Designing a Nanobody Against the Sensor Histidine Kinase TodS

The target, TodS from Gammaproteobacteria: MTQAIKILAVDDDELILNYIKSTLSPNYQVITTPSAHQAFEMIIRFRPDLLITDIVMDELDGLALSSLVRVARGSSDIPIIVLSAHDNDEIRAELAENEINLFLQKPCRASELLESVKALIEG

The starting nanobody, numbered sequentially along the chain: QVQLVESGGGLVQAGGSLKVSCAASGRTRGLLLMAWFRQAPGKEREFVSGIDFLGNTEYADSVKGRFTISRDNTKNTVSLQMDSLKPEDTAVYYCAASRRLVSPRITEETLAYWGQGTQVTVSS

Predicted starting complex, target first:
């Protein structure tokens, strides 16, 4: 235990962002943004260890952001959780193709969110 | 990056029991899903059972009620208790794992890491 774990959460719903932050901030350093464009800058500057993102902002903006994270990362793969209100076969197929680690459907319990982050970061 | 090593295979008589185990080593962080597959000679490898990081389990219909999967997340081990064994259960049993849990079904294509397998032989 030597580094603060940094999490970036991206979702256009402020209530979701507040929920993620309140759930995870006791254990992790959490930054949130409602904007996929701002998230690009934050990935470079903040260098998160884990990304939580919504997929649906007009199109599949979360998947575009995920692709950028995969390109910008160094030698290690950061885990990506997609947190979405929508669950269908098309979304699941696209998540698999885009190197997403975990899909969680909204609403998700705080314990499930915590355990998911723990499993991906701490093992 | 991740090594999976199976153990516990062997010869057992029909109606008997056997437990196989799988230990994951190396970069084991984020193994969200672990599963067992098996392959009998001349047949395609088939899903047997899986367990995710939350403890949710899935079983192939052919083994449901006879096999029990369990997982110790702190040691990254998975075990398969096989009871009421039949000659049809004879196969090489493979441990598999994934850092991804996005598909609604566990298939060969959803698992990235594979062990070398352990032979289970059920005699009549």
């Amino acid at each position: 235990m030597t580094q603060a774990i940094k999490i970036l959460a991206v979702d256009d719903d402020e209530l979701i962002l507040n929920y993620i932050k309140s759930t995870l901030s006791p254990n992790y350093q959490v930054i949130t943004t409602p904007s996929a464009h701002q998230a690009f800058e934050m990935i470079i500057r903040f260098r998160p260890d884990l990304l939580i993102t919504d997929i649906v902002m007009d199109e599949l903006d979360g998947l575009a952001l995920s692709s950028l994270v995969r390109v910008a990362r160094g030698s290690s793969d950061i885990p990506i959780i997609v947190l979405s209100a929508h669950d269908n076969d098309e979304i699941r197929a696209e998540l698999a193709e885009n190197e997403i680690n975990l899909f969680l459907q909204k609403p998700c319990r705080a314990s499930e969110l915590l355990e998911s982050v723990k499993a991906l970061i701490e093992g | 990056q991740v090594q999976l090593v199976e153990s516990g295979g062997g010869l057992v008589q029909a109606g008997g029991s056997l437990k196989v185990s799988c230990a994951a080593s190396g970069r084991t962080r984020g193994l969200l899903l672990m599963a067992w597959f098996r392959q009998a000679p001349g047949k395609e490898r088939e899903f047997v059972s899986g367990i995710d990081f939350l403890g949710n389990t899935e079983y192939a219909d052919s083994v449901k009620g006879r096999f029990t999967i369990s997982r110790d997340n702190t040691k990254n081990t998975v075990s398969l208790q096989m009871d009421s064994l039949k000659p049809e259960d004879t196969a090489v049993y493979y441990c598999a794992a994934s850092r991804r849990l996005v598909s609604p079904r566990i298939t060969e294509e959803t698992l990235a890491y594979w062990g070398q397998g352990t032979q289970v032989t059920v005699s009549s």

All structures and binding outcomes here are computed predictions, with no experiment behind them.

1. Would the nanobody bind better or worse after F53K and R99K? Prediction: better. In CDR2, Phe53 rests on the target's Leu102, Glu115, Ser116 and Ala119, whereas Lys53 keeps Ala119 and hydrogen-bonds to the backbone of Ala119 and Glu122. In CDR3, Lys99 preserves a backbone hydrogen bond to target Asn101. Nearby, binder Arg100 gains a salt bridge to target Glu99, though binder Gly30 and Leu101 lose backbone bonds to Ala119 and Phe103, respectively. Neither change can be credited alone, and both enter the working design.

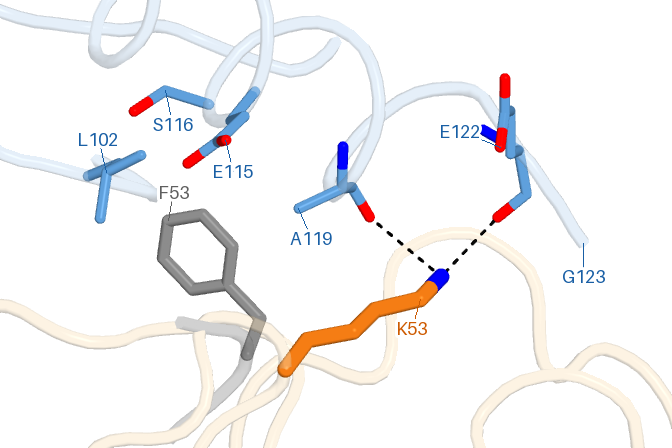
F53K beside target Leu102, Glu115, Ala119 and Glu122, with the old side chain gray, the new one orange and target residues blue. Dashes in these pictures mark polar contacts in a single prediction; only those that persist from model to model count as bonds in the text.

2. Can R29P with K53F be regarded as beneficial for engaging the target? Prediction: no, it is detrimental. In CDR1, Arg29 hydrogen-bonds to the backbone of target Ile121, which proline's side chain cannot do, and Pro29 simply leans on Glu122. Phe53 trades the lysine's hydrogen bonds for its original packing. Binder Gly30 regains its bond to Ala119, but Arg100 loses its salt bridge. The lost polar contacts may outweigh the gains, and the working design stays.

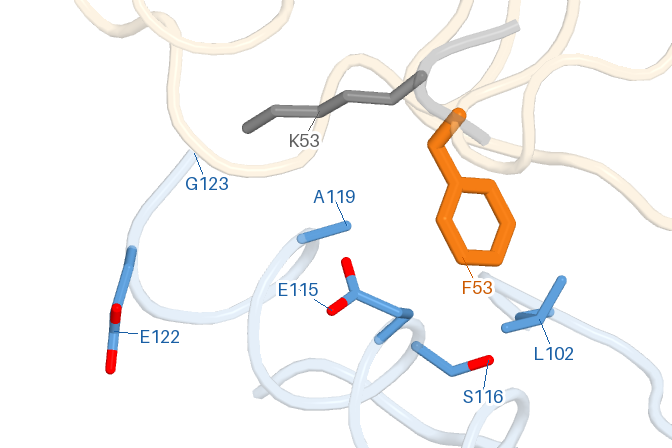
K53F with target Leu102, Glu115, Ser116 and Ala119.

3. Do R29P and R100L affect how the nanobody binds? Prediction: they seem to, as binding weakens greatly. The model finds no dependable placement for this variant. Leucine cannot reproduce the salt bridge from CDR3's Arg100 to target Glu99. Since Pro29 still allows a defined complex in variant 2, R100L is the likelier cause, though it is not tested alone.

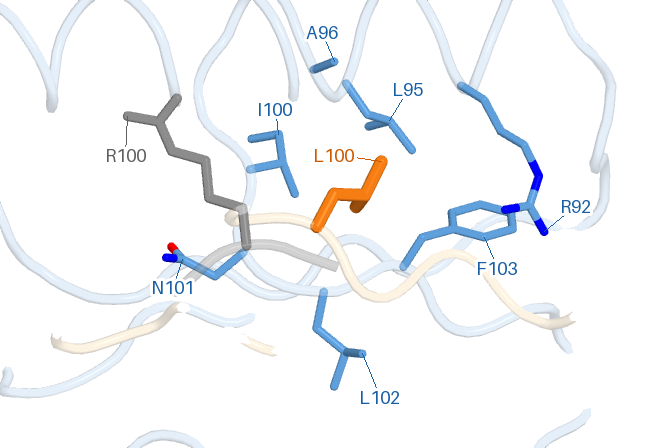
R100L near target Ala96, Ile100 and Asn101.

4. Would binding be stronger or weaker after R27T, R29N and V102K? Prediction: much weaker, with no reliable docking. Binder Arg27 has no lasting target contact to lose, while Asn29 may be too short to reach Ile121 as arginine does. CDR3's Val102 nestles against target Leu95, Ala96, Ile100 and Leu102, a hydrophobic patch that probably accommodates a charged lysine poorly.

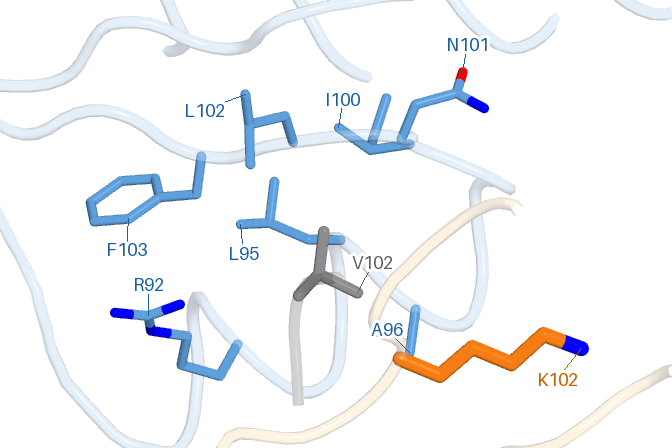
V102K, overlaid on the earlier design's pose, among target Leu95, Ala96, Ile100 and Leu102.

5. Can T28G, L32D and L101F be considered helpful? Prediction: no, they are strongly detrimental, and the binding mode becomes uncertain. Binder Thr28 makes no consistent contact. CDR1's Leu32, however, covers target Leu102, Ala119 and Leu120, where burying an aspartate should be costly. CDR3's Leu101 also touches target Leu102, and a phenyl ring might crowd that spot. Any of these changes could contribute.

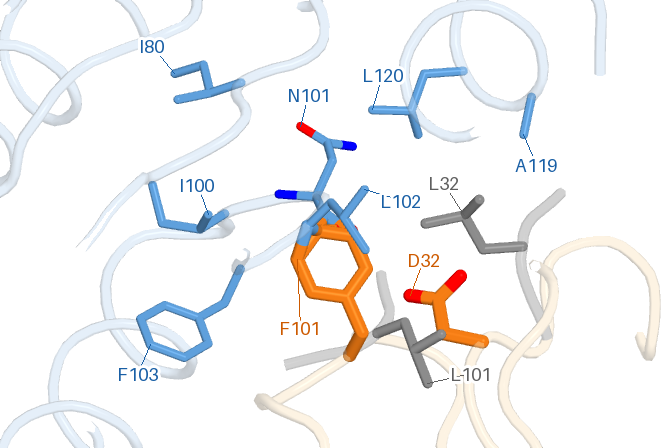
L101F and L32D around target Asn101, Leu102, Ala119 and Leu120.

6. Do R29P, K53F and L54R make a difference to binding? Prediction: they seem to, as binding improves. Pro29 and Phe53 make the same contacts as in variant 2, and Gly30 again bonds to target Ala119. In CDR2, Leu54 merely rests against target Glu115, whereas Arg54 forms salt bridges with Glu112 and Glu115 and a hydrogen bond to Ser116. L54R is all that separates this variant from variant 2, so it earns the credit, probably because its positive charge complements this acidic helix face. All three changes join the working design.

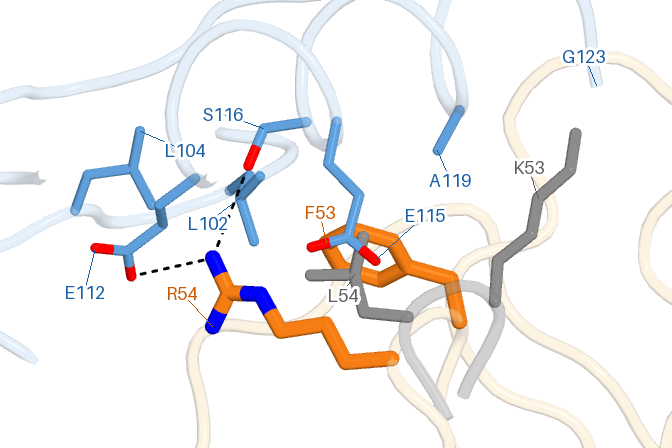
K53F and L54R facing target Leu102, Glu112, Glu115 and Ser116.

7. Would the nanobody fare better or worse with P29I and L101N? Prediction: far worse, with no trustworthy pose. Isoleucine removes the ring constraint of Pro29, which sits against target Glu122. Binder Leu101 pairs its backbone with target Asn101 and lays its side chain on Leu102. Asparagine could in principle keep the backbone bond, but would be a poor partner for that leucine.

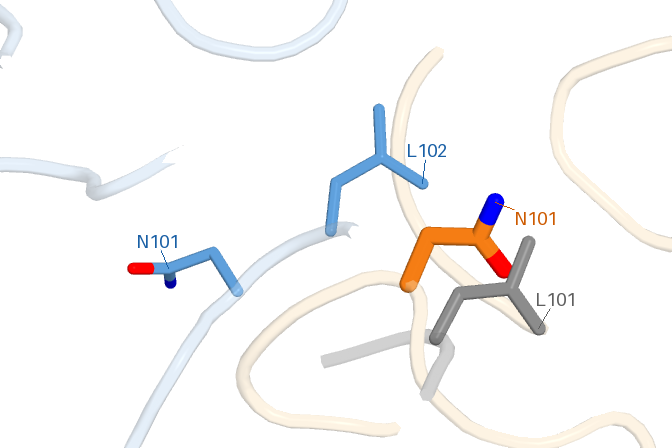
L101N, superimposed on the earlier design's pose, beside target Asn101 and Leu102.

8. Can G30P with K99N be counted as beneficial? Prediction: no, it is highly detrimental. CDR1's Pro30 touches target Leu120 and Gly123 but lacks glycine's backbone bond to Ala119, and neighboring Pro29 leaves Glu122. Binder Asn99 keeps the backbone bond to target Asn101. A stiffened, displaced CDR1 is a plausible cause. Yet variant 1 improves despite losing the same Gly30 bond, so that loss alone hardly explains the drop.

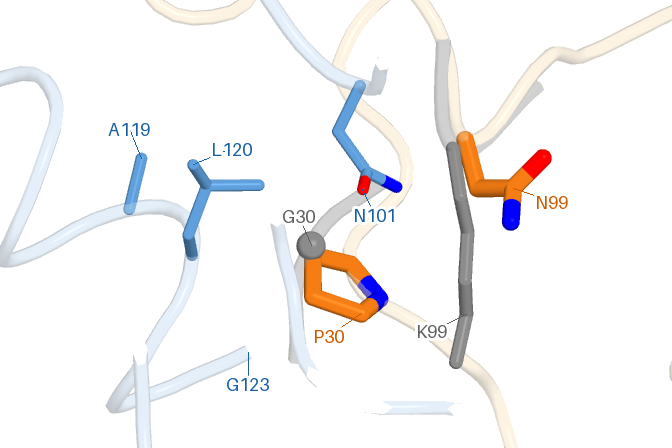
G30P and K99N with target Asn101, Ala119, Leu120 and Gly123.

9. Do P29K and R100V alter binding? Prediction: apparently so, as binding weakens. Lys29 gives up proline's contact with target Glu122 and only grazes Leu120, Ile121 and Gly123. Val100 just brushes target Ile100 and Asn101, and the salt bridge to Glu99 is gone. Binder Leu101 recovers its backbone bond to target Phe103, but that seems too little to offset the looser fit.

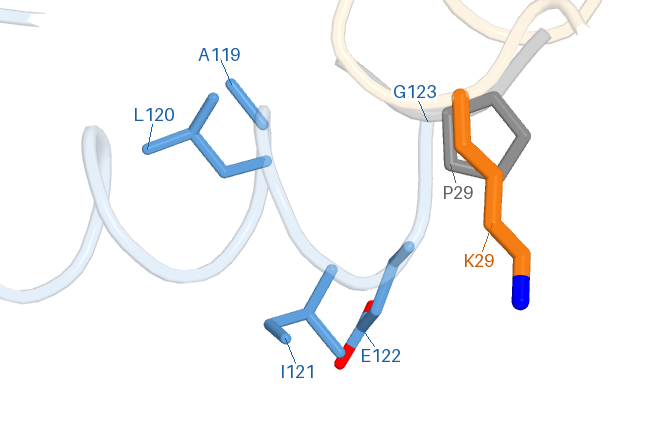
P29K near target Leu120, Ile121, Glu122 and Gly123.

10. Would P29L, G30M and R100K leave binding better or worse? Prediction: much worse, and the model cannot place the nanobody with confidence. Leu29 and Met30 add bulk where CDR1 approaches target Glu122 and Ala119. Lys100 keeps a positive charge that could pair with target Glu99, though it lacks arginine's broad hydrogen-bonding group. Retaining that charge is evidently not enough in this combination.

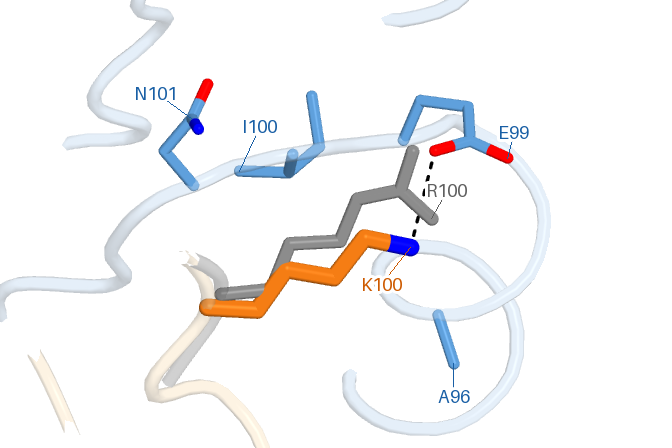
R100K beside target Ala96, Glu99 and Asn101.

11. Can G30W and F53H be regarded as favorable? Prediction: no, they are very harmful, leaving no well-defined complex. Tryptophan puts a large ring where binder Gly30 meets the backbone of target Ala119. Histidine is smaller and more polar than Phe53 and may cover target Leu102 and Ala119 less well. Because position 53 accepts lysine in variant 1, polarity alone is an unconvincing explanation.

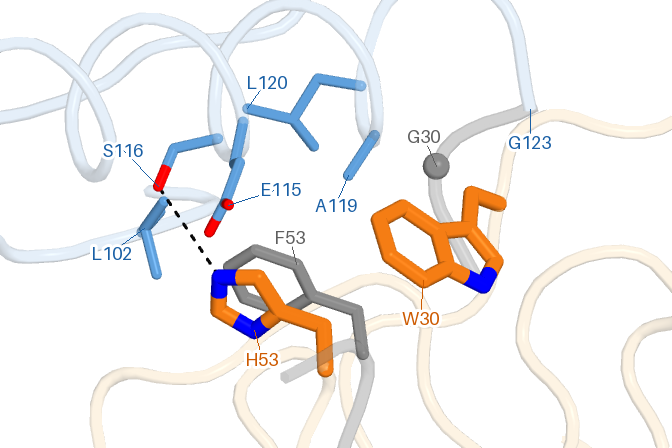
F53H and G30W around target Leu102, Ser116, Ala119 and Leu120.

12. Do P29Y, L32F and V102L influence binding? Prediction: they appear to, as binding weakens sharply and no credible pose emerges. Each enlarges a binder side chain already in contact: Pro29 with target Glu122, Leu32 with Leu102 and Leu120, and Val102 with the patch around Leu95. The replacements are largely hydrophobic, which suggests that shape matters here as well as greasiness.

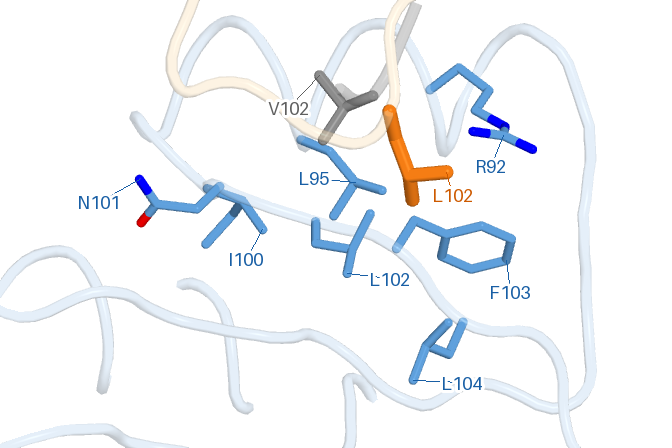
V102L, overlaid on the earlier design's pose, near target Arg92, Leu95, Ile100 and Leu102.

13. Would the nanobody bind better or worse after P29I, R54F and R100K? Prediction: far worse, with its placement unresolved. Phenylalanine cannot supply Arg54's salt bridges to target Glu112 and Glu115 or its hydrogen bond to Ser116, so the result fits the lesson of variant 6. The other changes disturb binder residues that meet target Glu122 and Glu99, and may share the blame.

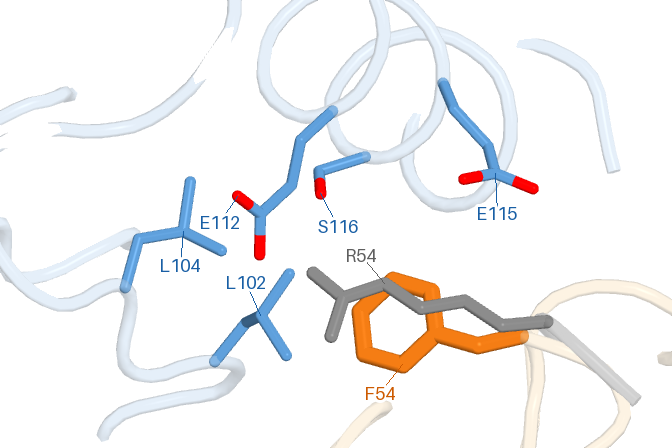
R54F, superimposed on the earlier design's pose, facing target Glu112, Glu115 and Ser116.

14. Can F53L, L101A and P104I be seen as an aid to binding? Prediction: no, they are severely detrimental, and docking becomes unreliable. Binder Phe53 and Leu101 both contact target Leu102, so shrinking them probably leaves it poorly covered. Replacing Pro104, which rests against target Arg92, may also loosen CDR3.

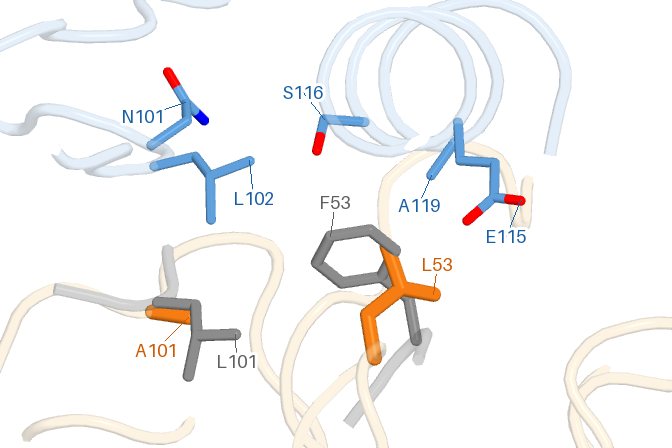
F53L and L101A around target Asn101, Leu102, Glu115 and Ala119.

15. Do P29F, G30P and L32R change how the nanobody binds? Prediction: seemingly so, as binding is much weaker and no convincing arrangement is found. Phe29 adds bulk by target Glu122, and Pro30 repeats a change that accompanies the lost Ala119 bond in variant 8. Arg32 brings a charge to the site where leucine meets target Leu102 and Leu120, probably as unwelcome there as aspartate.

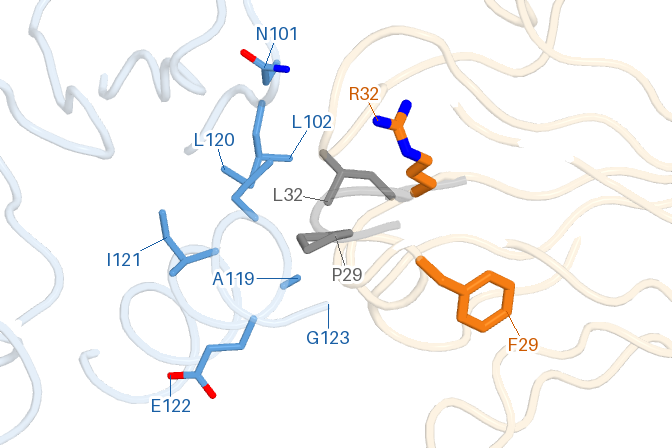
L32R and P29F, overlaid on the earlier design's pose, near target Leu102, Leu120 and Glu122.

The best design overall is variant 6, which is predicted to bind far better than the starting nanobody. It carries R29P, L54R and R99K, with position 53 back at phenylalanine.

Its sequence is: QVQLVESGGGLVQAGGSLKVSCAASGRTPGLLLMAWFRQAPGKEREFVSGIDFRGNTEYADSVKGRFTISRDNTKNTVSLQMDSLKPEDTAVYYCAASKRLVSPRITEETLAYWGQGTQVTVSS

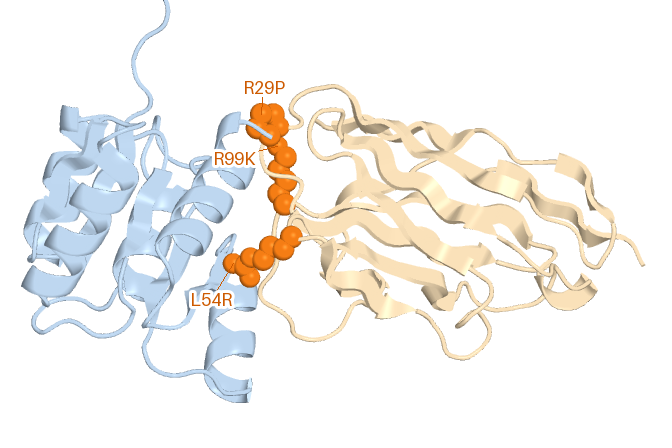
The whole final complex, with the target pale blue, the nanobody pale orange and side chains that differ from the start as orange spheres.

The predictions favor a binder that combines close hydrophobic packing with well-placed positive charges. The clearest evidence supports arginine at binder position 54, facing target Glu112, Glu115 and Ser116. Arg100, opposite target Glu99, also appears worth keeping. Binder Leu32, Phe53 and Leu101 gather around target Leu102, while the compact Val102 fits against Leu95, Ala96 and Ile100, and Pro104 rests on Arg92.

The modelled interface also uses backbone hydrogen bonds, from binder positions 99 and 101 to target Asn101, from Val102 to Arg92, and from Gly30 to Ala119. Pro29 is compatible with this arrangement, though not shown to help by itself. The predictions disfavor charge or extra bulk at binder positions 32 and 102, replacing Gly30 or Leu101, and removing either Arg54 or Arg100. These cautions come from combined changes, so each is less certain than the case for introducing Arg54.